Nanobody mutations against a Chloroflexota nucleotidyltransferase domain-containing protein

Target sequence: MPNQTVQQAIQMMVERLVARFDPEQIILFGSQARESANPASDVDLLVIMPFSGSKRAKQLEMRVALRDITIPKDIILATPDEVTRRRDIVGTIIRPALREGKVLYARSPE

Starting nanobody: DVQLQASGGGSVQAGGSLRLSCVASQNILNFPVLGWYRQVPGSQRERVALIFRSSIGYAGSVEGRFTISRDNAKNSIYLQMNNLKPEDSAVYYCRAGNSNNYWGQGTQVTVSS

Folding the sequences together gives this model.
Amino acid sequence: MPNQTVQQAIQMMVERLVARFDPEQIILFGSQARESANPASDVDLLVIMPFSGSKRAKQLEMRVALRDITIPKDIILATPDEVTRRRDIVGTIIRPALREGKVLYARSPE
Amino acid sequence: DVQLQASGGGSVQAGGSLRLSCVASQNILNFPVLGWYRQVPGSQRERVALIFRSSIGYAGSVEGRFTISRDNAKNSIYLQMNNLKPEDSAVYYCRAGNSNNYWGQGTQVTVSS
């Protein structure tokens, strides 16, 4: 039960992001995706969805939506096209997120 | 093999209210995703309201005016639409999702100024 606080916060973040933004996928990456993570580590989420307009504005909307969830977190937004272009490019955030990350949510195929 | 039957659309004056209903042919507890979407001709279908497990979200343009809810005993989801505006005019579709997505047939909402 004591170790559930970070897991509960991650679940709450995923559920809220899905309900509010209807993304295609959410992937946990970085140190929290590894079993060696400590409680002080940031929760790094890659959110994959199409969007129009500013990526920065959409990321801000997501951070504001999660503001009451107090764990340290970082939200990275990418379009499916960006994921396709960058998935094999060394040095991007997207490549290690796809190779080493944990898929927390994937939308059903249409 | 999953069927969704949407109803409750119609014509109203601006400022009016409508309640949309969607009845599923299966237990709606089988679907972690339940929602309402809308589409005007020539545009993509857009999310209006979505329930994912315990969380509810709305499009910004309807927040505070629309309420999604469900009745598990009746296998139904609802959209209460208050303070309707002409820009809310669209065909409204319900959605239920698990490993597949299922869509209702749509119900027309028309709001006159």

The target site comprises a helical stretch from Glu15 to Phe21, the following Asp22, strand residue Tyr105 and the tail from Arg107 to Glu110. The nanobody's CDR2 loop covers the helix, CDR3 meets the tail, and its Tyr37 and Arg95 engage target Asp22. Numbering is sequential along each chain, not by an antibody scheme.

All structures and binding outcomes are computational estimates, and none has been measured. Each mutant is made from and compared with the template, the best nanobody so far.

1. Q: Is the mutant with Phe52 to Pro, Ser55 to Glu and Ser99 to Thr predicted to bind better? A: No, far worse, with no reliable pose. Proline removes the CDR2 ring that lies against target Glu15, Val18, Ala19 and Tyr105, a plausible cause, though no mutation is isolated.

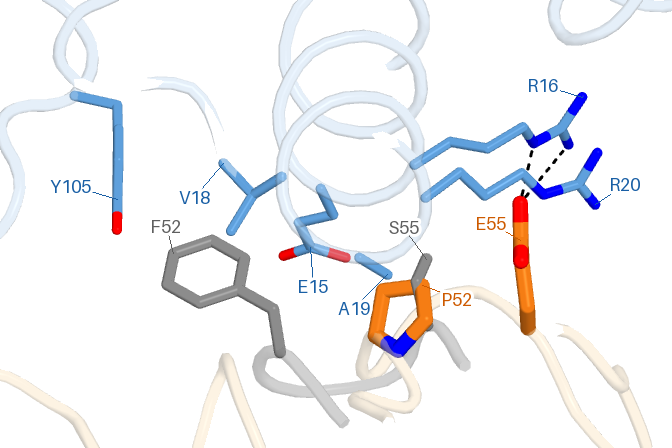
Phe52 to Pro and Ser55 to Glu near target Glu15 and Tyr105, with old side chains gray, new ones orange and target residues blue. Dashes in these pictures mark polar contacts in a single prediction; a bond that most other predictions lack is treated as absent in the text.

2. Q: What is the predicted effect of Leu29 to Ser, Phe31 to Leu and Ser99 to Tyr? A: Negative. Neither CDR1 position steadily contacts the target before or after, and Tyr99 keeps the backbone hydrogen bond to target Ser108. The contacts leave the decline unexplained.

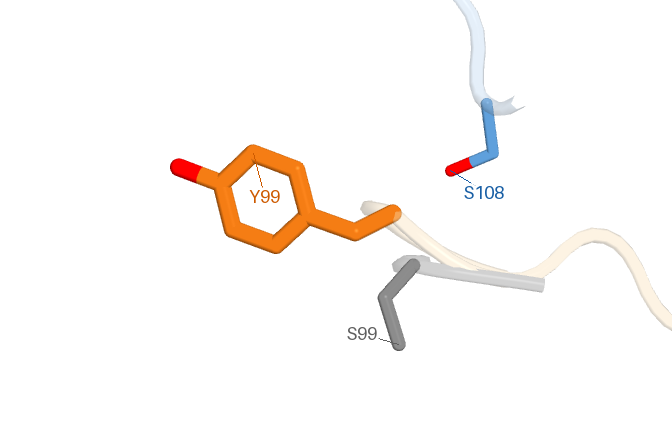
Ser99 to Tyr beside target Ser108.

3. Q: How are Ser55 to Glu, Gly57 to Thr and Asn101 to Glu expected to change binding? A: They erode it sharply, leaving the pose uncertain. Threonine may crowd the spot where Gly57 skims target Ala19 and Arg20, while Glu101 replaces a hydrogen-bond donor to the target's Ser108 backbone.

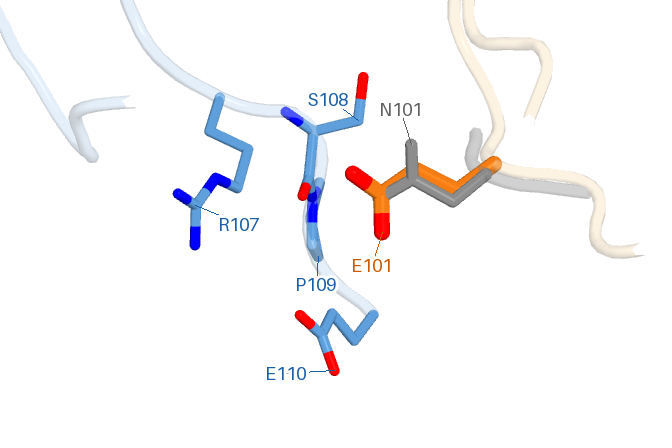
Asn101 to Glu, overlaid on the template's pose, near target Ser108 and Glu110.

4. Q: Do Arg53 to Lys, Ser55 to Glu and Asn100 to Arg give a better predicted binder? A: Yes, and it becomes the template. Positions 53 and 55 still touch target Glu15, and Glu55 adds a salt bridge to target Arg16. Position 100 only grazes target Ser108 either way. Charge pairing may help, but the credit cannot be divided.

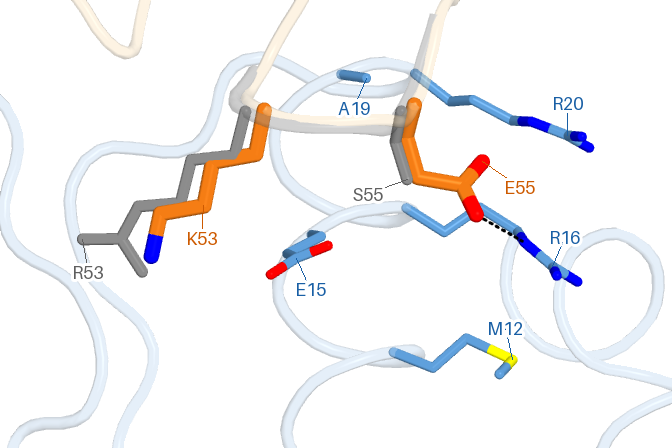
Ser55 to Glu and Arg53 to Lys beside target Glu15 and Arg16.

5. Q: What does Gly57 to Asp do to predicted binding? A: Damage, and it is severe. This mutation alone leaves no dependable pose. Glycine's light contact with target Ala19 and Arg20 may conceal a lack of room, or CDR2 may need its flexible backbone.

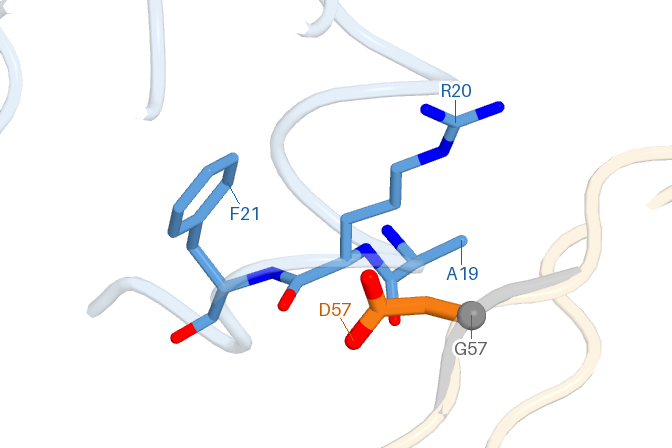
Gly57 to Asp, overlaid on the template's pose, near target Ala19 and Arg20.

6. Q: How does Phe52 to Tyr change modelled binding? A: It leaves binding about as is, and the template stays. Tyrosine covers the same target residues, Glu15, Val18, Ala19 and Tyr105, suggesting that the ring does the work and the hydroxyl adds little.

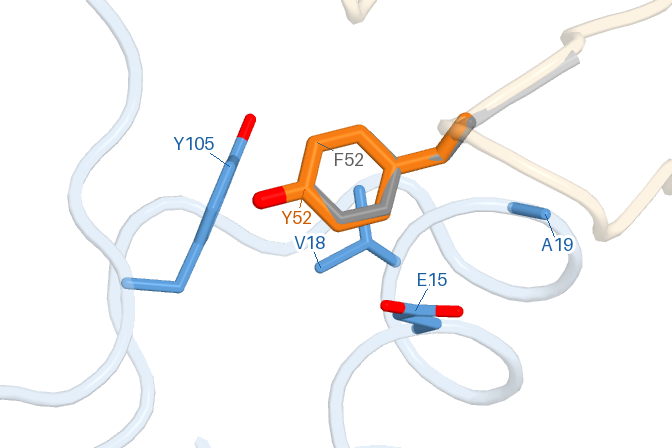
Phe52 to Tyr against target Glu15, Val18, Ala19 and Tyr105.

7. Q: Is the mutant with Ile56 to Val, Arg95 to Gln and Arg100 to His predicted to bind better? A: No, much worse, and it cannot be placed reliably. Positions 56 and 100 had only marginal contacts. Arg95, despite lying near the target's positive Arg107, formed a salt bridge with target Asp22, so losing its charge is the likeliest cause.

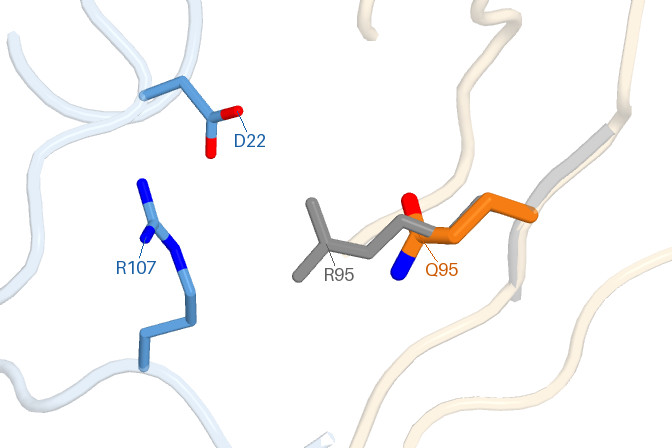
Arg95 to Gln, overlaid on the template's pose, near target Asp22 and Arg107.

8. Q: What is the predicted effect of Lys53 to Tyr, Ser99 to His and Asn101 to Val? A: Strongly negative. Tyr53 still meets target Glu15, and His99 keeps the backbone bond to target Ser108. Valine cannot supply Asn101's side-chain hydrogen bond and loses steady contact. New contacts from nanobody Asn98 to target Tyr105 and Ser108 apparently do not compensate.

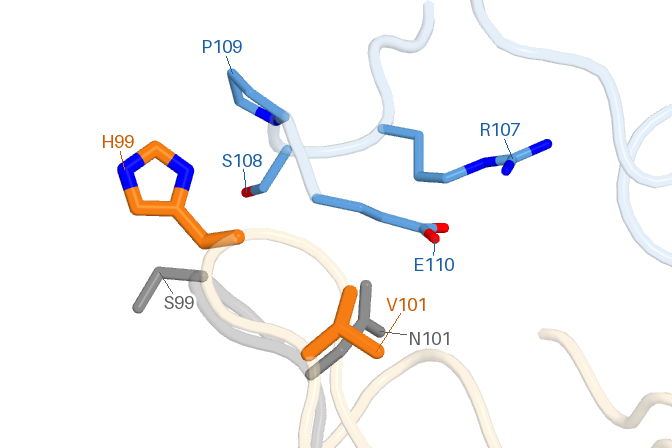
Asn101 to Val and Ser99 to His beside target Arg107 through Glu110.

9. Q: How is Asn101 to Thr expected to change binding? A: It boosts binding, and this mutant becomes the template. Threonine keeps the hydrogen bond to the target's Ser108 backbone, adds a backbone-to-backbone bond with target Pro109 and rests against target Glu110. Its short, branched, polar side chain probably seats CDR3 closer along the tail.

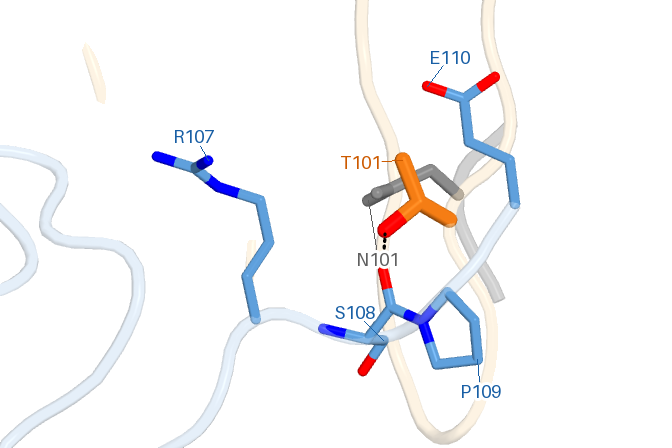
Asn101 to Thr beside target Ser108, Pro109 and Glu110.

10. Q: Do Gly57 to Asn, Asn98 to Trp and Ser99 to Ala give a better predicted binder? A: No, a far worse one with an unresolved pose. Ser99 was by now only brushing the tail, but bulky tryptophan could disturb Asn98's backbone bond to target Ser108. Replacing Gly57 is also suspect, given mutant 5.

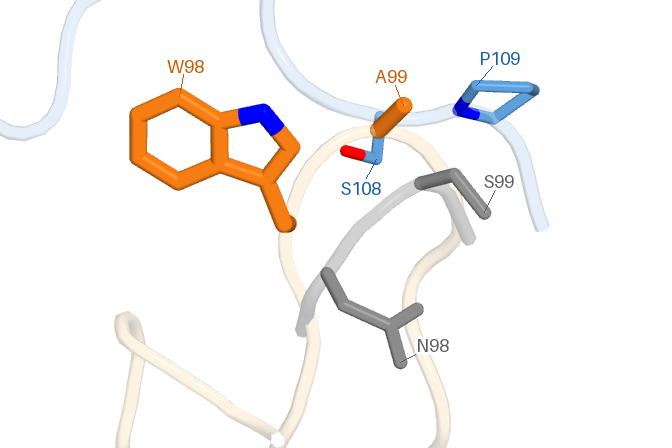
Asn98 to Trp and Ser99 to Ala, overlaid on the template's pose, near target Ser108 and Pro109.

11. Q: What is the modelled effect of Asn98 to Ser, Ser99 to Ile and Arg100 to Leu? A: Very negative, with no trustworthy pose. Of these positions, only 98 was hydrogen-bonded to the target, through its backbone to Ser108. Hydrophobic neighbours may reshape CDR3 or suit the polar tail poorly.

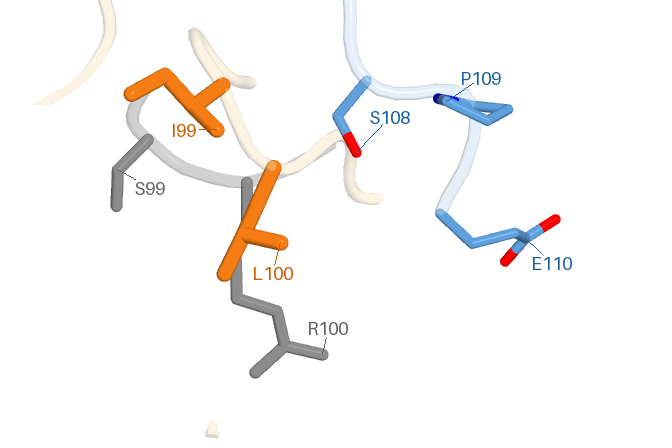
Ser99 to Ile and Arg100 to Leu near target Ser108, Pro109 and Glu110.

12. Q: How do Leu50 to Phe, Lys53 to Ala and Thr101 to Glu change predicted binding? A: They erode it badly, and the pose becomes uncertain. Phenylalanine may overfill Leu50's place against target Val18, Ala19 and Asp22. Alanine removes the salt bridge Lys53 now makes with target Glu15, and Glu101 may repel target Glu110.

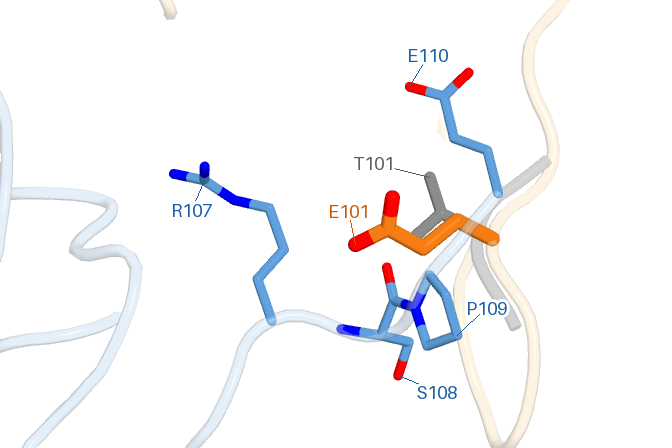
Thr101 to Glu, overlaid on the template's pose, near target Ser108 and Glu110.

13. Q: Is the mutant with Phe52 to Tyr, Lys53 to Arg and Glu55 to Ser predicted to bind better? A: No, comparably, so the template stays. The ring keeps its contacts, the salt bridges to target Glu15 and Arg16 disappear, and nanobody Ser54 gains a hydrogen bond to target Glu15. Those bridges therefore seem dispensable here.

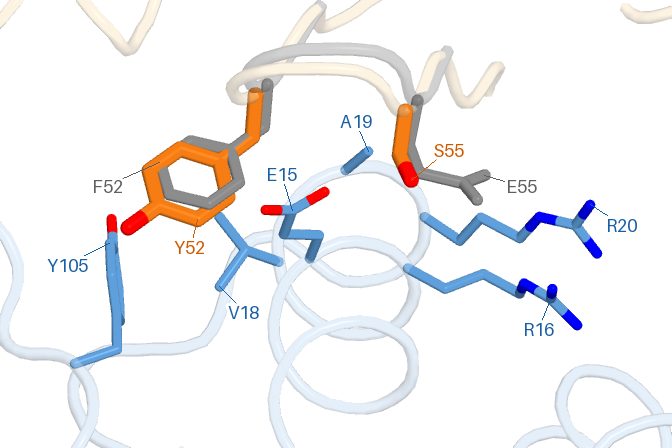
Phe52 to Tyr and Glu55 to Ser near target Glu15, Arg16 and Tyr105.

14. Q: What is the predicted effect of Phe52 to Leu? A: Strongly negative. Leucine still touches the helix but misses target Tyr105. Nanobody Lys53 also loses target Glu15, and new contacts from nanobody Ser54 and Arg95 fail to offset the losses. An aromatic ring seems better able to span helix and strand.

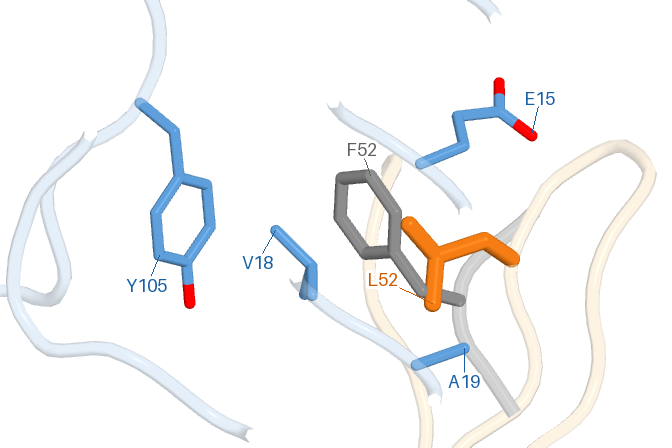
Phe52 to Leu near target Val18, Ala19 and Tyr105.

15. Q: How is Ile56 to Phe expected to change binding? A: It leaves binding roughly as is, and the template stands. Both side chains merely skim target Ala19 and Arg20, so the extra bulk in this part of CDR2 apparently finds nothing to grip.

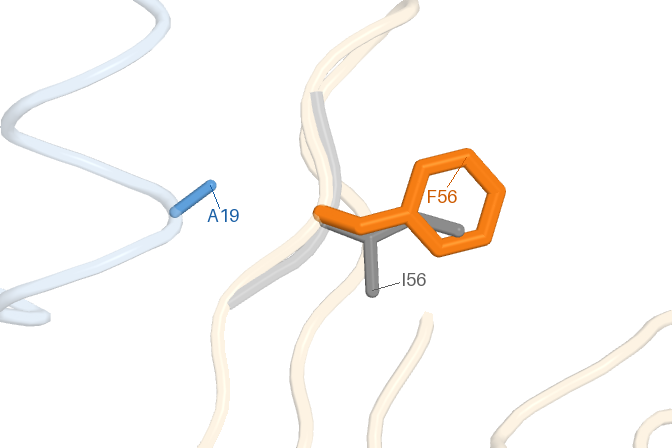
Ile56 to Phe near target Ala19.

16. Q: Does Leu50 to Arg give a better predicted binder? A: No, a far worse one that lacks a credible pose. Although target Asp22 offers an opposite charge, leucine also lies against target Val18 and Ala19, where a long, charged side chain probably fits badly.

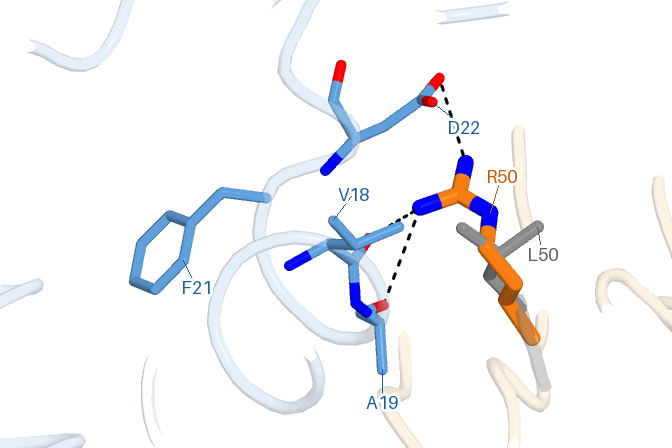
Leu50 to Arg near target Val18, Ala19 and Asp22.

17. Q: What is the modelled effect of Phe52 to Tyr, Arg100 to Asn and Thr101 to Asn? A: Negative. Tyr52 keeps the ring contacts and position 100 stays peripheral. Asn101 bonds to target Ser108 but gives up target Pro109 and Glu110. Nanobody Trp103 also loses target Glu110, though Ser99 regains its bond to target Ser108. Mutant 9 points to the loss of threonine as the likely cause.

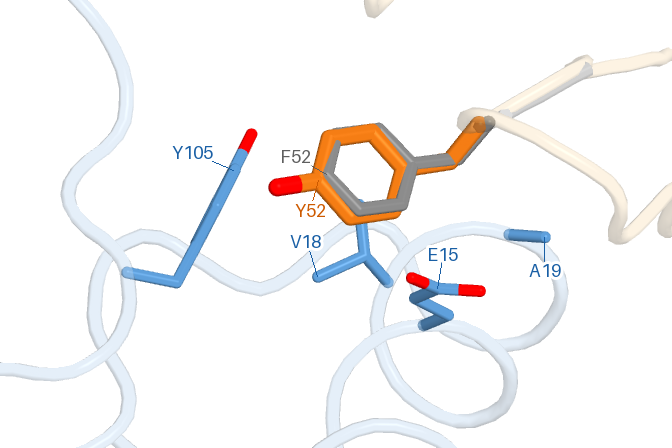
Phe52 to Tyr against target Glu15, Val18, Ala19 and Tyr105.

18. Q: How do Glu55 to Tyr, Ile56 to Glu and Thr101 to Ile change predicted binding? A: They erode it greatly, leaving no settled pose. Tyr55 cannot form a salt bridge with target Arg16, Glu56 adds charge beside the helix, and Ile101 lacks a hydroxyl for the target's Ser108 backbone. Any of these could contribute.

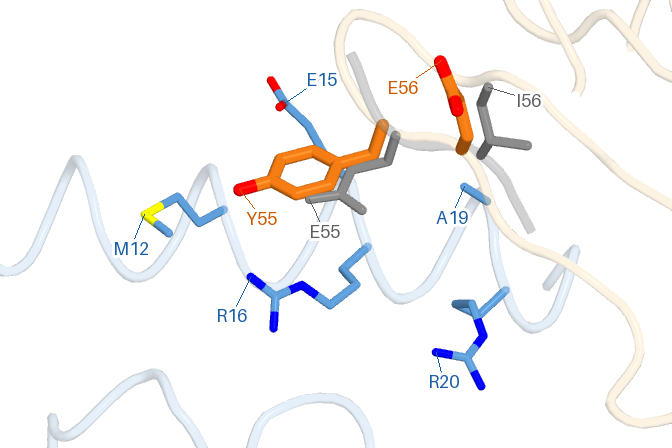
Glu55 to Tyr and Ile56 to Glu near target Glu15, Arg16 and Arg20.

19. Q: Is the mutant with Leu50 to Ile, Phe52 to Leu and Thr101 to Ser predicted to bind better? A: No, worse. Ile50 loosens against the helix, Leu52 misses target Ala19 and Tyr105, and Ser101 only brushes the tail. Nanobody Tyr37 loses target Asp22, while nanobody Arg47 shifts to form a salt bridge with it, perhaps explaining why the drop is milder than with Leu52 alone.

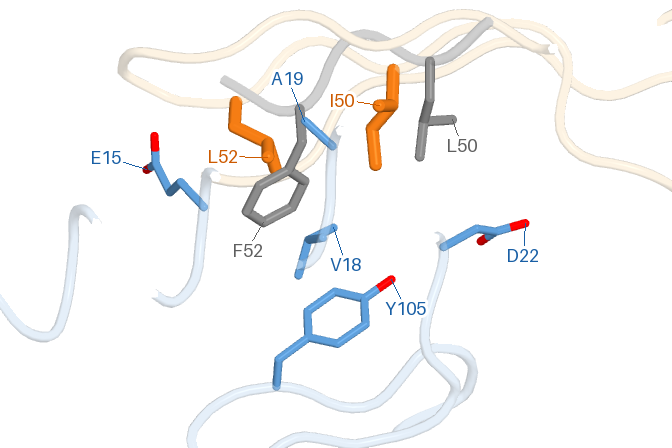
Phe52 to Leu and Leu50 to Ile near target Val18, Ala19, Asp22 and Tyr105.

Mutant 9 is the best overall, carrying Arg53 to Lys, Ser55 to Glu, Asn100 to Arg and Asn101 to Thr. Its interface is confidently modelled, and it is predicted to bind far better than the starting nanobody.

Final nanobody: DVQLQASGGGSVQAGGSLRLSCVASQNILNFPVLGWYRQVPGSQRERVALIFKSEIGYAGSVEGRFTISRDNAKNSIYLQMNNLKPEDSAVYYCRAGNSRTYWGQGTQVTVSS

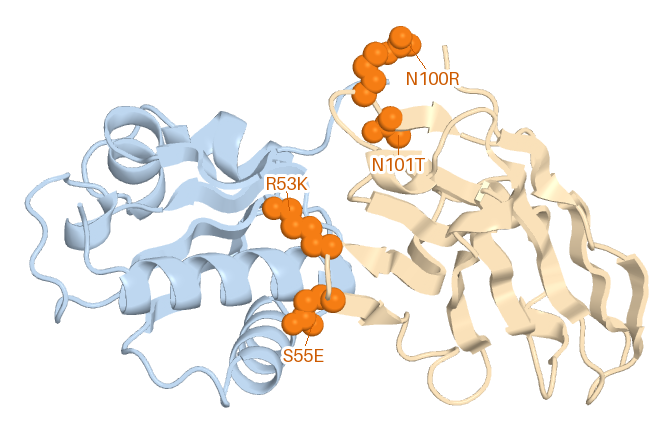
The final complex, with the target pale blue, the nanobody pale orange and side chains that differ from the start as orange spheres.

Against the target's helix, the predictions favor nanobody Leu50, an aromatic Phe or Tyr at 52 that reaches target Tyr105, and Gly57. Nanobody Lys53 and Glu55 complement target Glu15 and Arg16, although arginine and serine do comparably alongside Tyr52. Target Asp22 is held by nanobody Tyr37 and positively charged Arg95, with Arg47 bonding to the target's Arg20 backbone. Along the tail, the predictions favor Thr101 as a compact hydrogen-bond donor, supported by the nanobody's Asn98 backbone and Trp103.

They argue against Arg50, Leu52 and Asp57, each tested alone. Evidence from combined mutations also discourages other replacements of Gly57, neutralizing Arg95, and hydrophobic or acidic side chains at 101.